Interviewer: The target is a bacterial RusA family crossover junction endodeoxyribonuclease, and the site is a helical face with neighbouring strands.

Its sequence is: MTSAVWDKRTFLRKILDKDDATVALVFEVPGDPKPYSPAKKGPFGWYDPRSPEKETARWYFRVQYSLPPIRKAVAVGFVFEMPIPKSWSKKKRKAAANGEMPHQTKPDIDNLIKLIADCMKGIVLRDDNQIAKLSPEPVKKYSEKPKTTIWVTEL

The starting antibody Fv is: VH: QVQLVQSGAEVKKPGASVKVSCKASGYDDPDGLLHWVRQAPGQGLEWMGETLLWTDKKTYNEKFKGKATMTRDTSTSTAYMELSSLRSEDTAVYYCTIRNLRDFRLNYWGQGTLVTVSS VL: DIVMTQTPLSLSVTPGQPASISCRSSQSLEDDDMGNMLEWYLQKPGQSPKLLIYKASNRASGVPDRFSGSGSGTGFTLKISRVEAEDVGVYYCFQLKFKPLTFGGGTKLEIK

In silico complex, binder last:
């Protein structure tokens, strides 16, 4: 079953089975994944147009992580589950939900990674420059229940 | 019209256990964070722990590890807190409360459950 | 654990007069993206606590505009511009930045 291979539990189990000495922290942020956006000039000075999305994600990290920020190098994995356009046919939406269609539109996966990495800074990580490796490989895919899943493993 | 309804008052002897329930009627938001808070008679409020409803991840105040166990039944929208090895100092009103992580105006409290531990 | 210190421990106020309650935290509650992670609650006699103020200065739904919160970092104030009889109860500050989450000791408001 293709969807079972990409299921969070199946994916995590494969990692743990191959390396019992390796422990990954797992975080989830519900809602549509959002990309990084640079600061913009507004009537009251510079502002971050992603401030509400960053606030929510940082709350989810803070609730899920109660220890001091990690100071060592880390490997970080990402799965971005993107919303399926409601304008698509029922057949096309079902194909997307089953993992039969790659996600190949905006937002760019690197901008999705950047926003979440910024949100981990000061909570899970001291600084996002500690991310030395993207592992497991980042994925951007369609889902009926949009969310972001993040794995963090100390190296 | 979200409503948190807790189980009724309990009287227990030292060494017993008790399980307090909190039914969250009308709450279907994925962004909920459920807390348990206690208040001993004539005293202030004390945070016991929380459950992130999206993942069911639980975080306990270290003071209550081994004393309190938080569980829930998603099919009935009911959270539980079990207190074990009750002592007289566990006498308190126990509250459940849900906050929304996306809309901080949304903050709901149960009516409280009095647990009395006396010999 | 973060200590939350409220002053005064109690207040007696003539109706229509202002009231002010202070809360100090042992560490800063400010975050660049999450604001000041401080709340104010009122527990009226025989009732559950009710949220008055979130993020130090924002009124919760249904809270009269005579209630206002201010402050940042380690020092916070709840003000009631004109106290009414229904404001009687115990006021608590609550910090959300550090685990375990902690309440202040409470401030009892009474009417003269």
């Amino acid at each position: 079953m293709t969807s079972a291979v990409w299921d969070k539990r199946t994916f995590l189990r494969k990692i743990l089975d191959k390396d019992d000495a390796t422990v990954a922290l797992v975080f989830e942020v519900p809602g549509d994944p959002k990309p990084y956006s640079p600061a913009k000039k507004g009537p009251f000075g510079w502002y971050d147009p992603r401030s509400p999305e960053k606030e929510t994600a940082r709350w989810y990290f803070r609730v899920q992580y109660s220890l001091p920020p990690i100071r060592k190098a880390v490997a970080v994995g990402f799965v971005f589950e993107m919303p399926i356009p409601k304008s698509w046919s029922k057949k096309k939406r079902k194909a997307a939900a089953n993992g039969e269609m790659p996600h190949q539109t905006k937002p760019d996966i690197d901008n999705l990674i950047k926003l979440i990495a910024d949100c981990m800074k000061g909570i899970v990580l001291r600084d996002d420059n500690q991310i030395a490796k993207l592992s497991p490989e980042p994925v951007k895919k369609y889902s009926e229940k949009p969310k972001t899943t993040i794995w963090v493993t100390e190296l | 019209q979200v409503q948190l309804v807790q189980s009724g008052a309990e009287v227990k002897k030292p060494g017993a256990s008790v399980k307090v329930s909190c039914k969250a009627s009308g709450y279907d938001d994925p962004d909920g964070l459920l807390h348990w808070v206690r208040q001993a008679p004539g005293q202030g409020l004390e945070w016991m722990g929380e459950t992130l409803l999206w993942t069911d991840k639980k975080t306990y105040n270290e003071k209550f590890k081994g004393k309190a166990t938080m569980t829930r039944d998603t099919s009935t929208s009911t959270a539980y807190m079990e207190l074990s090895s009750l002592r007289s100092e566990d006498t308190a009103v126990y509250y459940c409360t849900i906050r929304n992580l996306r809309d901080f105006r949304l903050n709901y409290w149960g009516q409280g459950t009095l647990v009395t531990v006396s010999s | 654990d973060i200590v939350m210190t409220q002053t005064p421990l109690s207040l007696s106020v003539t109706p229509g007069q202002p009231a002010s309650i202070s809360c100090r935290s042992s560490q800063s509650l400010e975050d660049d993206d999450m604001g000041n992670m401080l709340e104010w609650y009122l527990q009226k006699p025989g009732q559950s606590p009710k949220l008055l103020i979130y993020k130090a200065s924002n009124r919760a739904s249904g809270v009269p505009d005579r209630f206002s919160g201010s402050g940042s970092g380690t020092g916070f104030t709840l003000k009631i511009s004109r106290v009414e009889a229904e404001d009687v109860g115990v006021y608590y500050c609550f910090q959300l930045k550090f685990k375990p989450l902690t309440f202040g000791g409470g401030t009892k408001l009474e009417i003269k």

How do they meet?

Designer: All structures and outcomes here are computed, not measured. The antibody's loops surround the target's Trp59, Tyr60 and Val63, which are flanked by Glu55, Arg58 and Arg62. Prefixes H: and L: mark the antibody's heavy and light chains, each numbered sequentially; unprefixed residues are the target's.

Interviewer: The first step is H:L101I + L:D33T + L:L96P. Both leucines touch Trp59, H:Leu101 also meets Tyr60 and Val63, and L:Asp33 pairs with Arg58. How does predicted affinity change?

Designer: Predicted affinity falls, so the start remains the incumbent, the best design so far and the base for each step. The antibody shifts, both leucine positions leave Trp59, and L:Thr33 touches Arg58 without a salt bridge. Poorer packing may be responsible.

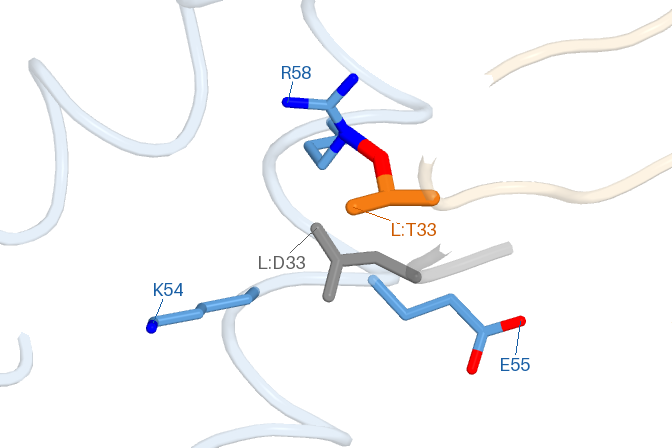
L:D33T is shown near Glu55 and Arg58, with the old side chain gray, the new one orange and target residues blue. Throughout, dashed lines are the polar contacts of just the one model drawn; some don't hold up in repeat predictions, and the text doesn't count them.

Interviewer: L:D33N + L:K97E + L:K99R replaces residues bonded to Arg58, the Arg62 backbone and Ser66, respectively. Which way would binding move?

Designer: Sharply downward, in the prediction. No reliable complex emerges, so contacts cannot explain why.

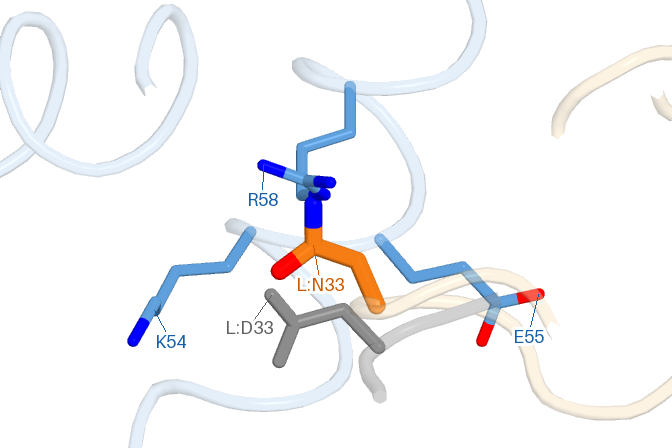
L:D33N is overlaid on the earlier design's pose beside Lys54, Glu55 and Arg58.

Interviewer: H:Trp54 hydrogen-bonds to Glu28 and lies against Pro30 and Lys147, while L:Lys97 bonds to the Arg62 backbone. Is H:W54L + L:K97L a stronger binder?

Designer: No, it is predicted to be far weaker, with no dependable placement. Leucine offers neither a broad ring nor a side-chain hydrogen bond, so either substitution could matter.

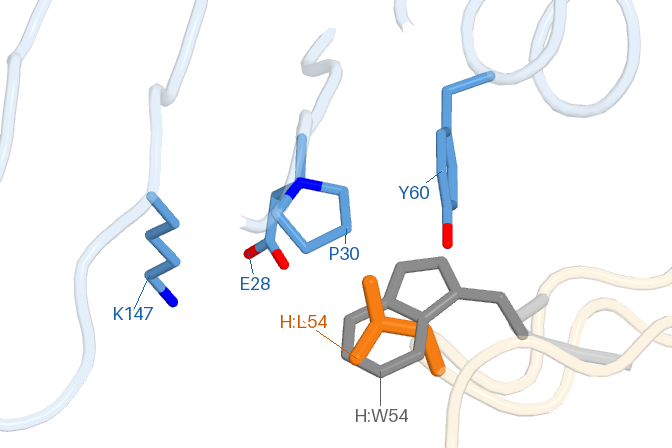
H:W54L is shown with Glu28, Pro30, Tyr60 and Lys147.

Interviewer: In CDR-H3, H:Arg102 bonds to the Pro30 backbone and touches Thr56. Does H:R102W strengthen or weaken the complex?

Designer: It greatly weakens the modelled complex, leaving its arrangement uncertain. A bulky, neutral ring probably cannot replace arginine's flexible reach and positive tip.

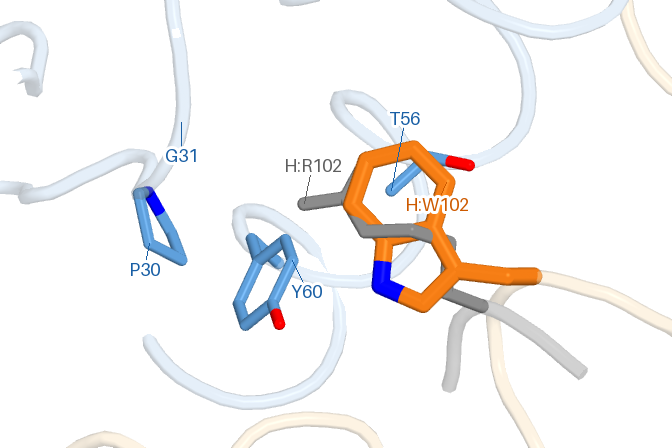
H:R102W is shown with Pro30, Thr56 and Tyr60.

Interviewer: H:Pro30 grazes Tyr60, L:Met34 covers Arg58, Trp59 and Arg62, and L:Phe98 has no lasting contact. What would you expect from H:P30D + L:M34L + L:F98Y?

Designer: Stronger predicted binding, making this the incumbent. H:Asp30 gains a salt bridge to Lys145 and bonds to Tyr60 through its backbone, as H:Asp31 loses its Tyr60 bond. L:Leu34 adds Glu55, while L:Tyr98 stays uninvolved. The charge pair plausibly helps, but its effect is not isolated.

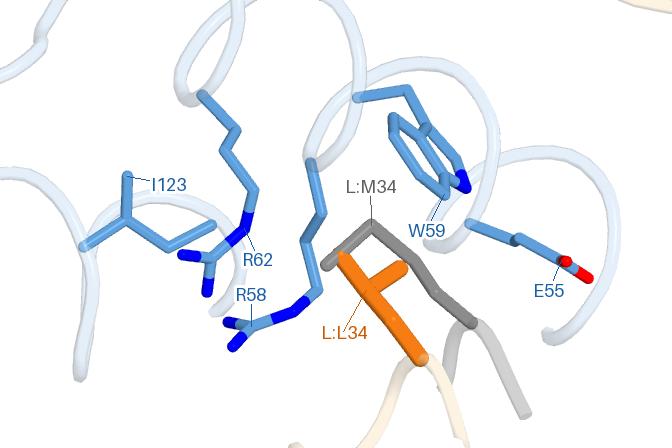
L:M34L is shown with Glu55, Arg58, Trp59 and Arg62.

Interviewer: H:R102N + L:D33G + L:L34W alters the Pro30 backbone partner, an Arg58 partner and the leucine over Trp59. What happens to affinity?

Designer: Predicted affinity falls steeply, and no convincing arrangement appears. Asparagine may be too short, or tryptophan too large.

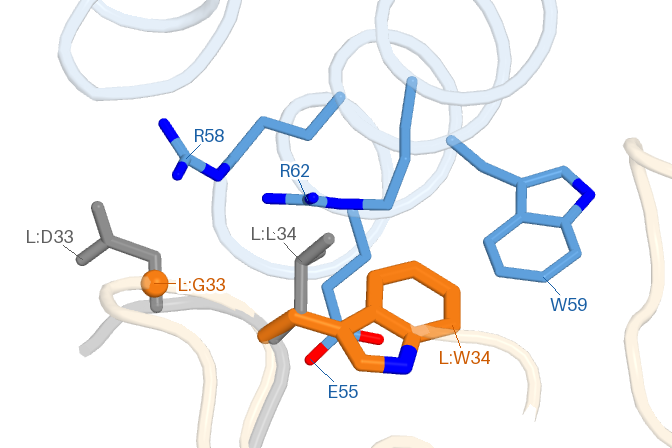
L:L34W + L:D33G is shown with Glu55, Arg58, Trp59 and Arg62.

Interviewer: H:Asp31 now only brushes Tyr60, H:Leu52 rests on Tyr60, Val63 and Gln64, and H:Thr55 meets Glu28. Where would H:D31A + H:L52E + H:T55I move binding?

Designer: Far downward, as computed. The placement is unresolved, though putting glutamate against a largely hydrophobic patch is a plausible cost.

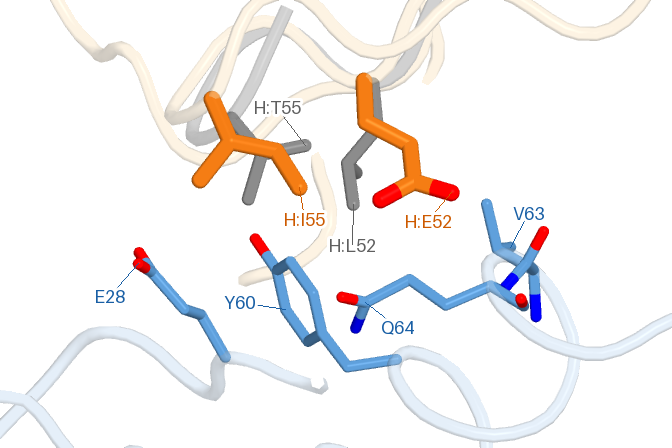
H:L52E + H:T55I is overlaid on the earlier design's pose near Glu28, Tyr60, Val63 and Gln64.

Interviewer: H:T55N + L:D33S changes the threonine against Glu28 and the aspartate paired with Arg58. Is this stronger than the incumbent?

Designer: Yes, it is predicted to be stronger, and both substitutions carry forward. H:Asn55 hydrogen-bonds to Gln64, which may contribute. L:Ser33 still touches Arg58, so that salt bridge appears dispensable.

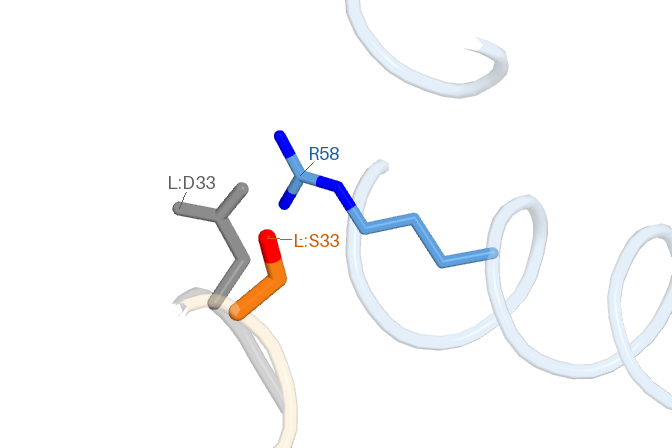
L:D33S is shown beside Arg58.

Interviewer: H:Asp31 skims Tyr60, and L:Leu34 now lies on Arg58 and Trp59. Does H:D31L + L:L34V strengthen or weaken the complex?

Designer: It weakens the predicted complex greatly. Both positions keep their contacts, offering no local explanation. Elsewhere, H:Leu52 leaves Tyr60, and H:Trp54 trades its Glu28 bond and Lys145 contact for Tyr60 and Val63, suggesting an indirect disturbance of CDR-H2.

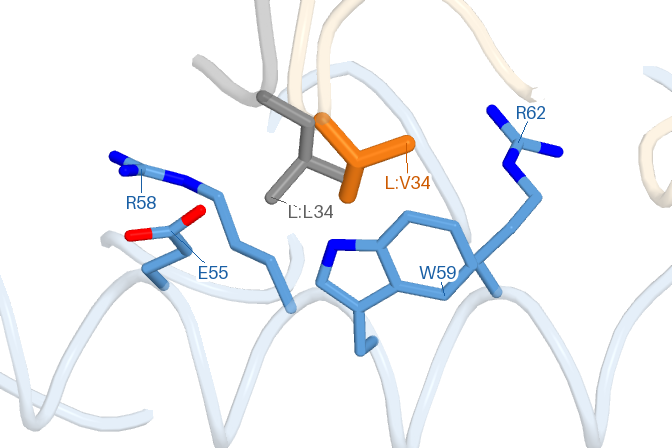
L:L34V is shown with Glu55, Arg58, Trp59 and Arg62.

Interviewer: H:D30T + H:L52R + H:R102W replaces partners of Lys145, the Tyr60 and Val63 patch, and the Pro30 backbone. Your expectation?

Designer: Much weaker predicted binding, without a trustworthy structure. H:R102W is already damaging alone, so this says little about its companions.

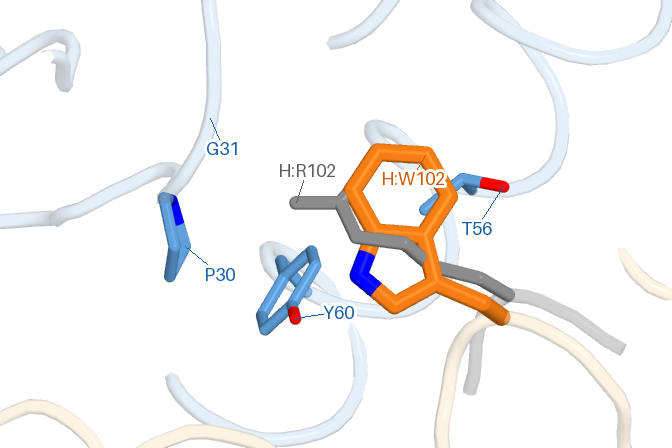
H:R102W is shown with Pro30, Gly31, Thr56 and Tyr60.

Interviewer: H:Leu101 touches Tyr60, H:Arg102 meets Pro30 and Thr56, and L:Ser33 touches Arg58. How does affinity respond to H:L101K + H:R102M + L:S33Y?

Designer: Computed affinity drops sharply, and the geometry is uncertain. Moving the positive charge from the backbone's partner onto a hydrophobic packing position may suit neither site.

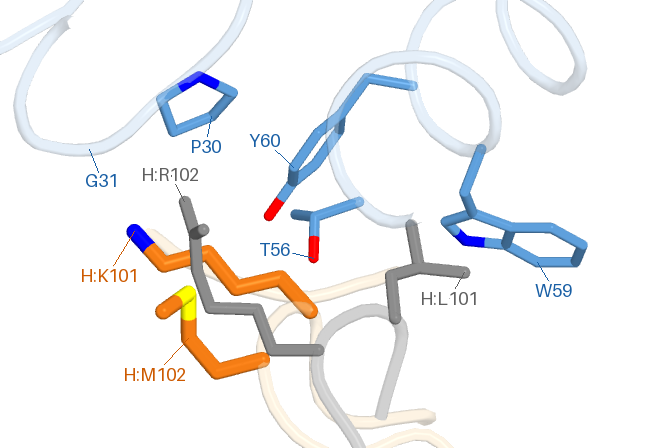
H:L101K + H:R102M is shown with Pro30, Thr56, Trp59 and Tyr60.

Interviewer: H:Trp54 bonds to Glu28 and also contacts Pro30, Lys145 and Lys147. In what direction would H:W54F move binding?

Designer: Upward in the prediction, giving a new incumbent. H:Phe54 settles against Glu28, Val29 and Pro30, and H:Asn55 switches its hydrogen bond from Gln64 to Glu28. This substitution earns the credit alone, probably because the smaller ring fits the strand while its neighbour takes over the polar role.

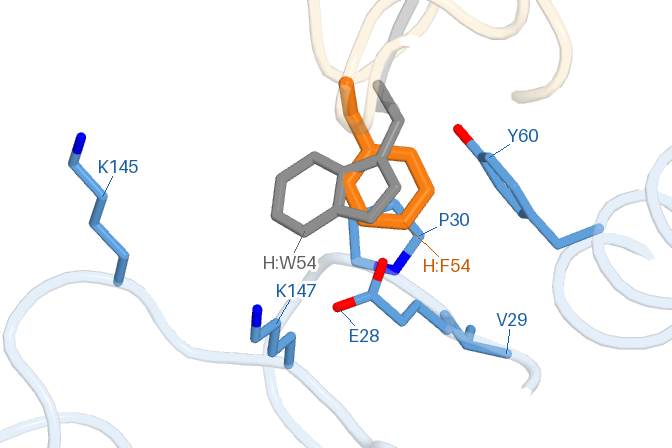
H:W54F is shown with Glu28, Val29, Pro30 and Lys147.

Interviewer: H:Arg102 holds Pro30 and Thr56, while L:Ser33 now hardly reaches Arg58 and Lys121. Is H:R102K + L:S33I stronger?

Designer: No, it is predicted to be about equivalent, so the incumbent stays. The antibody shifts, H:Lys102 keeps Thr56 without the backbone bond, and L:Ile33 meets Lys54, Glu55, Arg58 and Cys119. Retaining the positive charge may suffice, or the added packing may offset a loss.

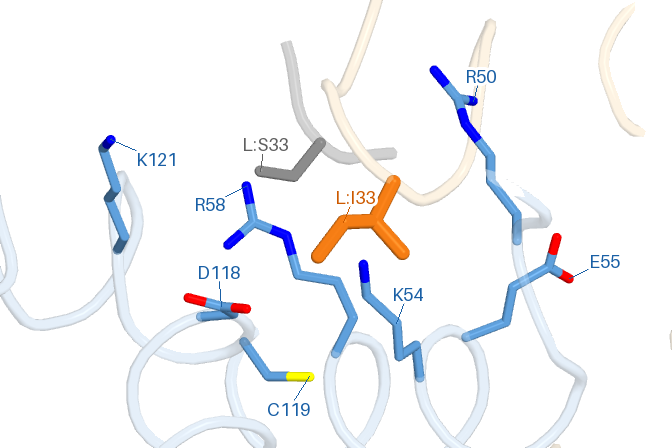
L:S33I is shown with Lys54, Glu55, Arg58 and Cys119.

Interviewer: H:Lys57 touches Gln64, H:Phe104 touches Trp59, and L:Leu34 spans Arg58, Trp59 and Arg62. Does H:K57R + H:F104M + L:L34Y strengthen or weaken the complex?

Designer: It strengthens the modelled complex and becomes the incumbent. H:Arg57 adds a bond to the Val26 backbone, H:Met104 keeps Trp59, and L:Tyr34 lies against Glu55 and Trp59. H:Asn55 regains Gln64, and L:Ser33 bonds to Arg62. The richer hydrogen bonding may help, though no single substitution can claim the gain.

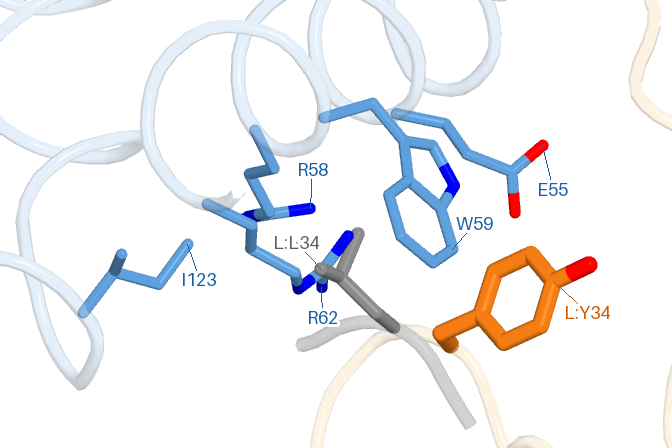
L:L34Y is shown with Glu55, Arg58, Trp59 and Arg62.

Interviewer: H:Glu50 scarcely meets Val63, and L:Met37 rests against Trp59 and Arg62. What would you expect of H:E50Y + L:M37Q?

Designer: Much weaker predicted binding. H:Tyr50 contacts Val63 and bonds to its backbone, but L:Gln37 only grazes Trp59, and the bonds from H:Asp30 to Tyr60 and L:Ser33 to Arg62 disappear. Those losses may outweigh the new contacts.

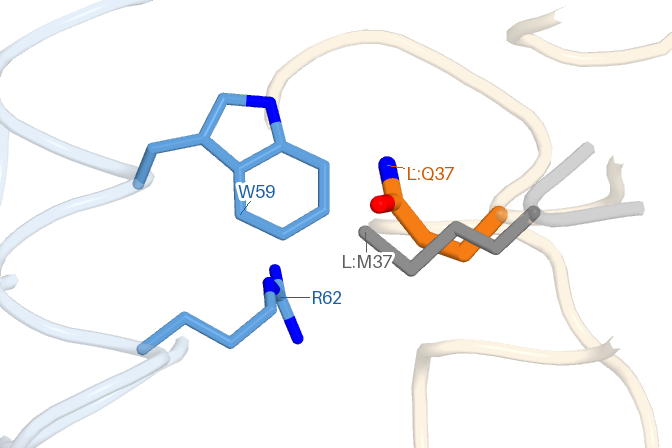
L:M37Q is shown with Trp59 and Arg62.

Interviewer: H:R102E + L:K55W + L:L96I changes the Pro30 backbone partner, the lysine paired with Glu55 and a leucine on Trp59. How does affinity change?

Designer: Predicted affinity falls a long way. The antibody shifts and L:Ile96 keeps Trp59, but the Pro30 bond and Glu55 salt bridge vanish. Losing those positive side chains is a likely cause.

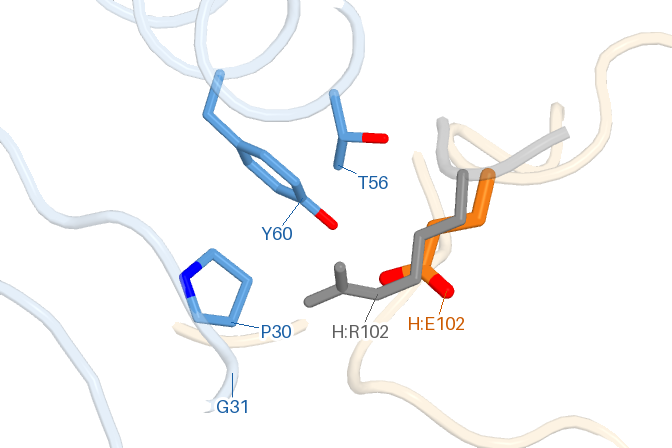
H:R102E is shown with Pro30, Thr56 and Tyr60.

Interviewer: Which design is best overall?

Designer: The one carrying H:P30D + H:W54F + H:T55N + H:K57R + H:F104M + L:D33S + L:M34Y + L:F98Y. It is predicted to bind far better than the start, with a confidently modelled interface.

Its sequence is: VH: QVQLVQSGAEVKKPGASVKVSCKASGYDDDDGLLHWVRQAPGQGLEWMGETLLFNDRKTYNEKFKGKATMTRDTSTSTAYMELSSLRSEDTAVYYCTIRNLRDMRLNYWGQGTLVTVSS VL: DIVMTQTPLSLSVTPGQPASISCRSSQSLEDDSYGNMLEWYLQKPGQSPKLLIYKASNRASGVPDRFSGSGSGTGFTLKISRVEAEDVGVYYCFQLKYKPLTFGGGTKLEIK

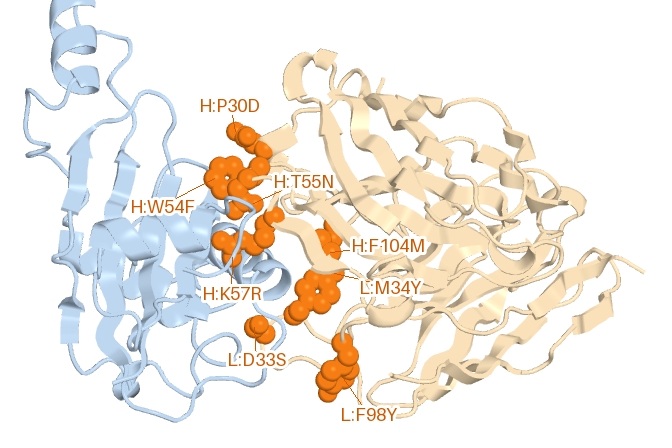
The final complex shows the target in pale blue and the binder in pale orange, with side chains that differ from the start as orange spheres.

Interviewer: What does this target want from a binder?

Designer: The predictions favor a hydrophobic centre: H:Met104, L:Tyr34, L:Met37 and L:Leu96 around Trp59, and H:Leu33, H:Leu52 and H:Leu101 over the Tyr60 and Val63 patch. The strand from Glu28 to Pro30 suits the compact aromatic ring of H:Phe54.

Around that centre, they favor complementary charges, with H:Asp30 facing Lys145, L:Asp31 facing Arg62 and L:Lys55 facing Glu55. Long, positive hydrogen-bond donors reach the target's backbone, H:Arg102 at Pro30 and H:Arg57 at Val26. Smaller polar residues complete the rim, H:Asn55 at Glu28 and Gln64, and L:Ser33 at Arg62.

They disfavor neutral or acidic replacements for H:Arg102, charges on the hydrophobic patch, and stripping packing from Trp59. Only H:W54F and H:R102W appear as lone substitutions, so the other preferences are inferences from combined changes and modelled contacts.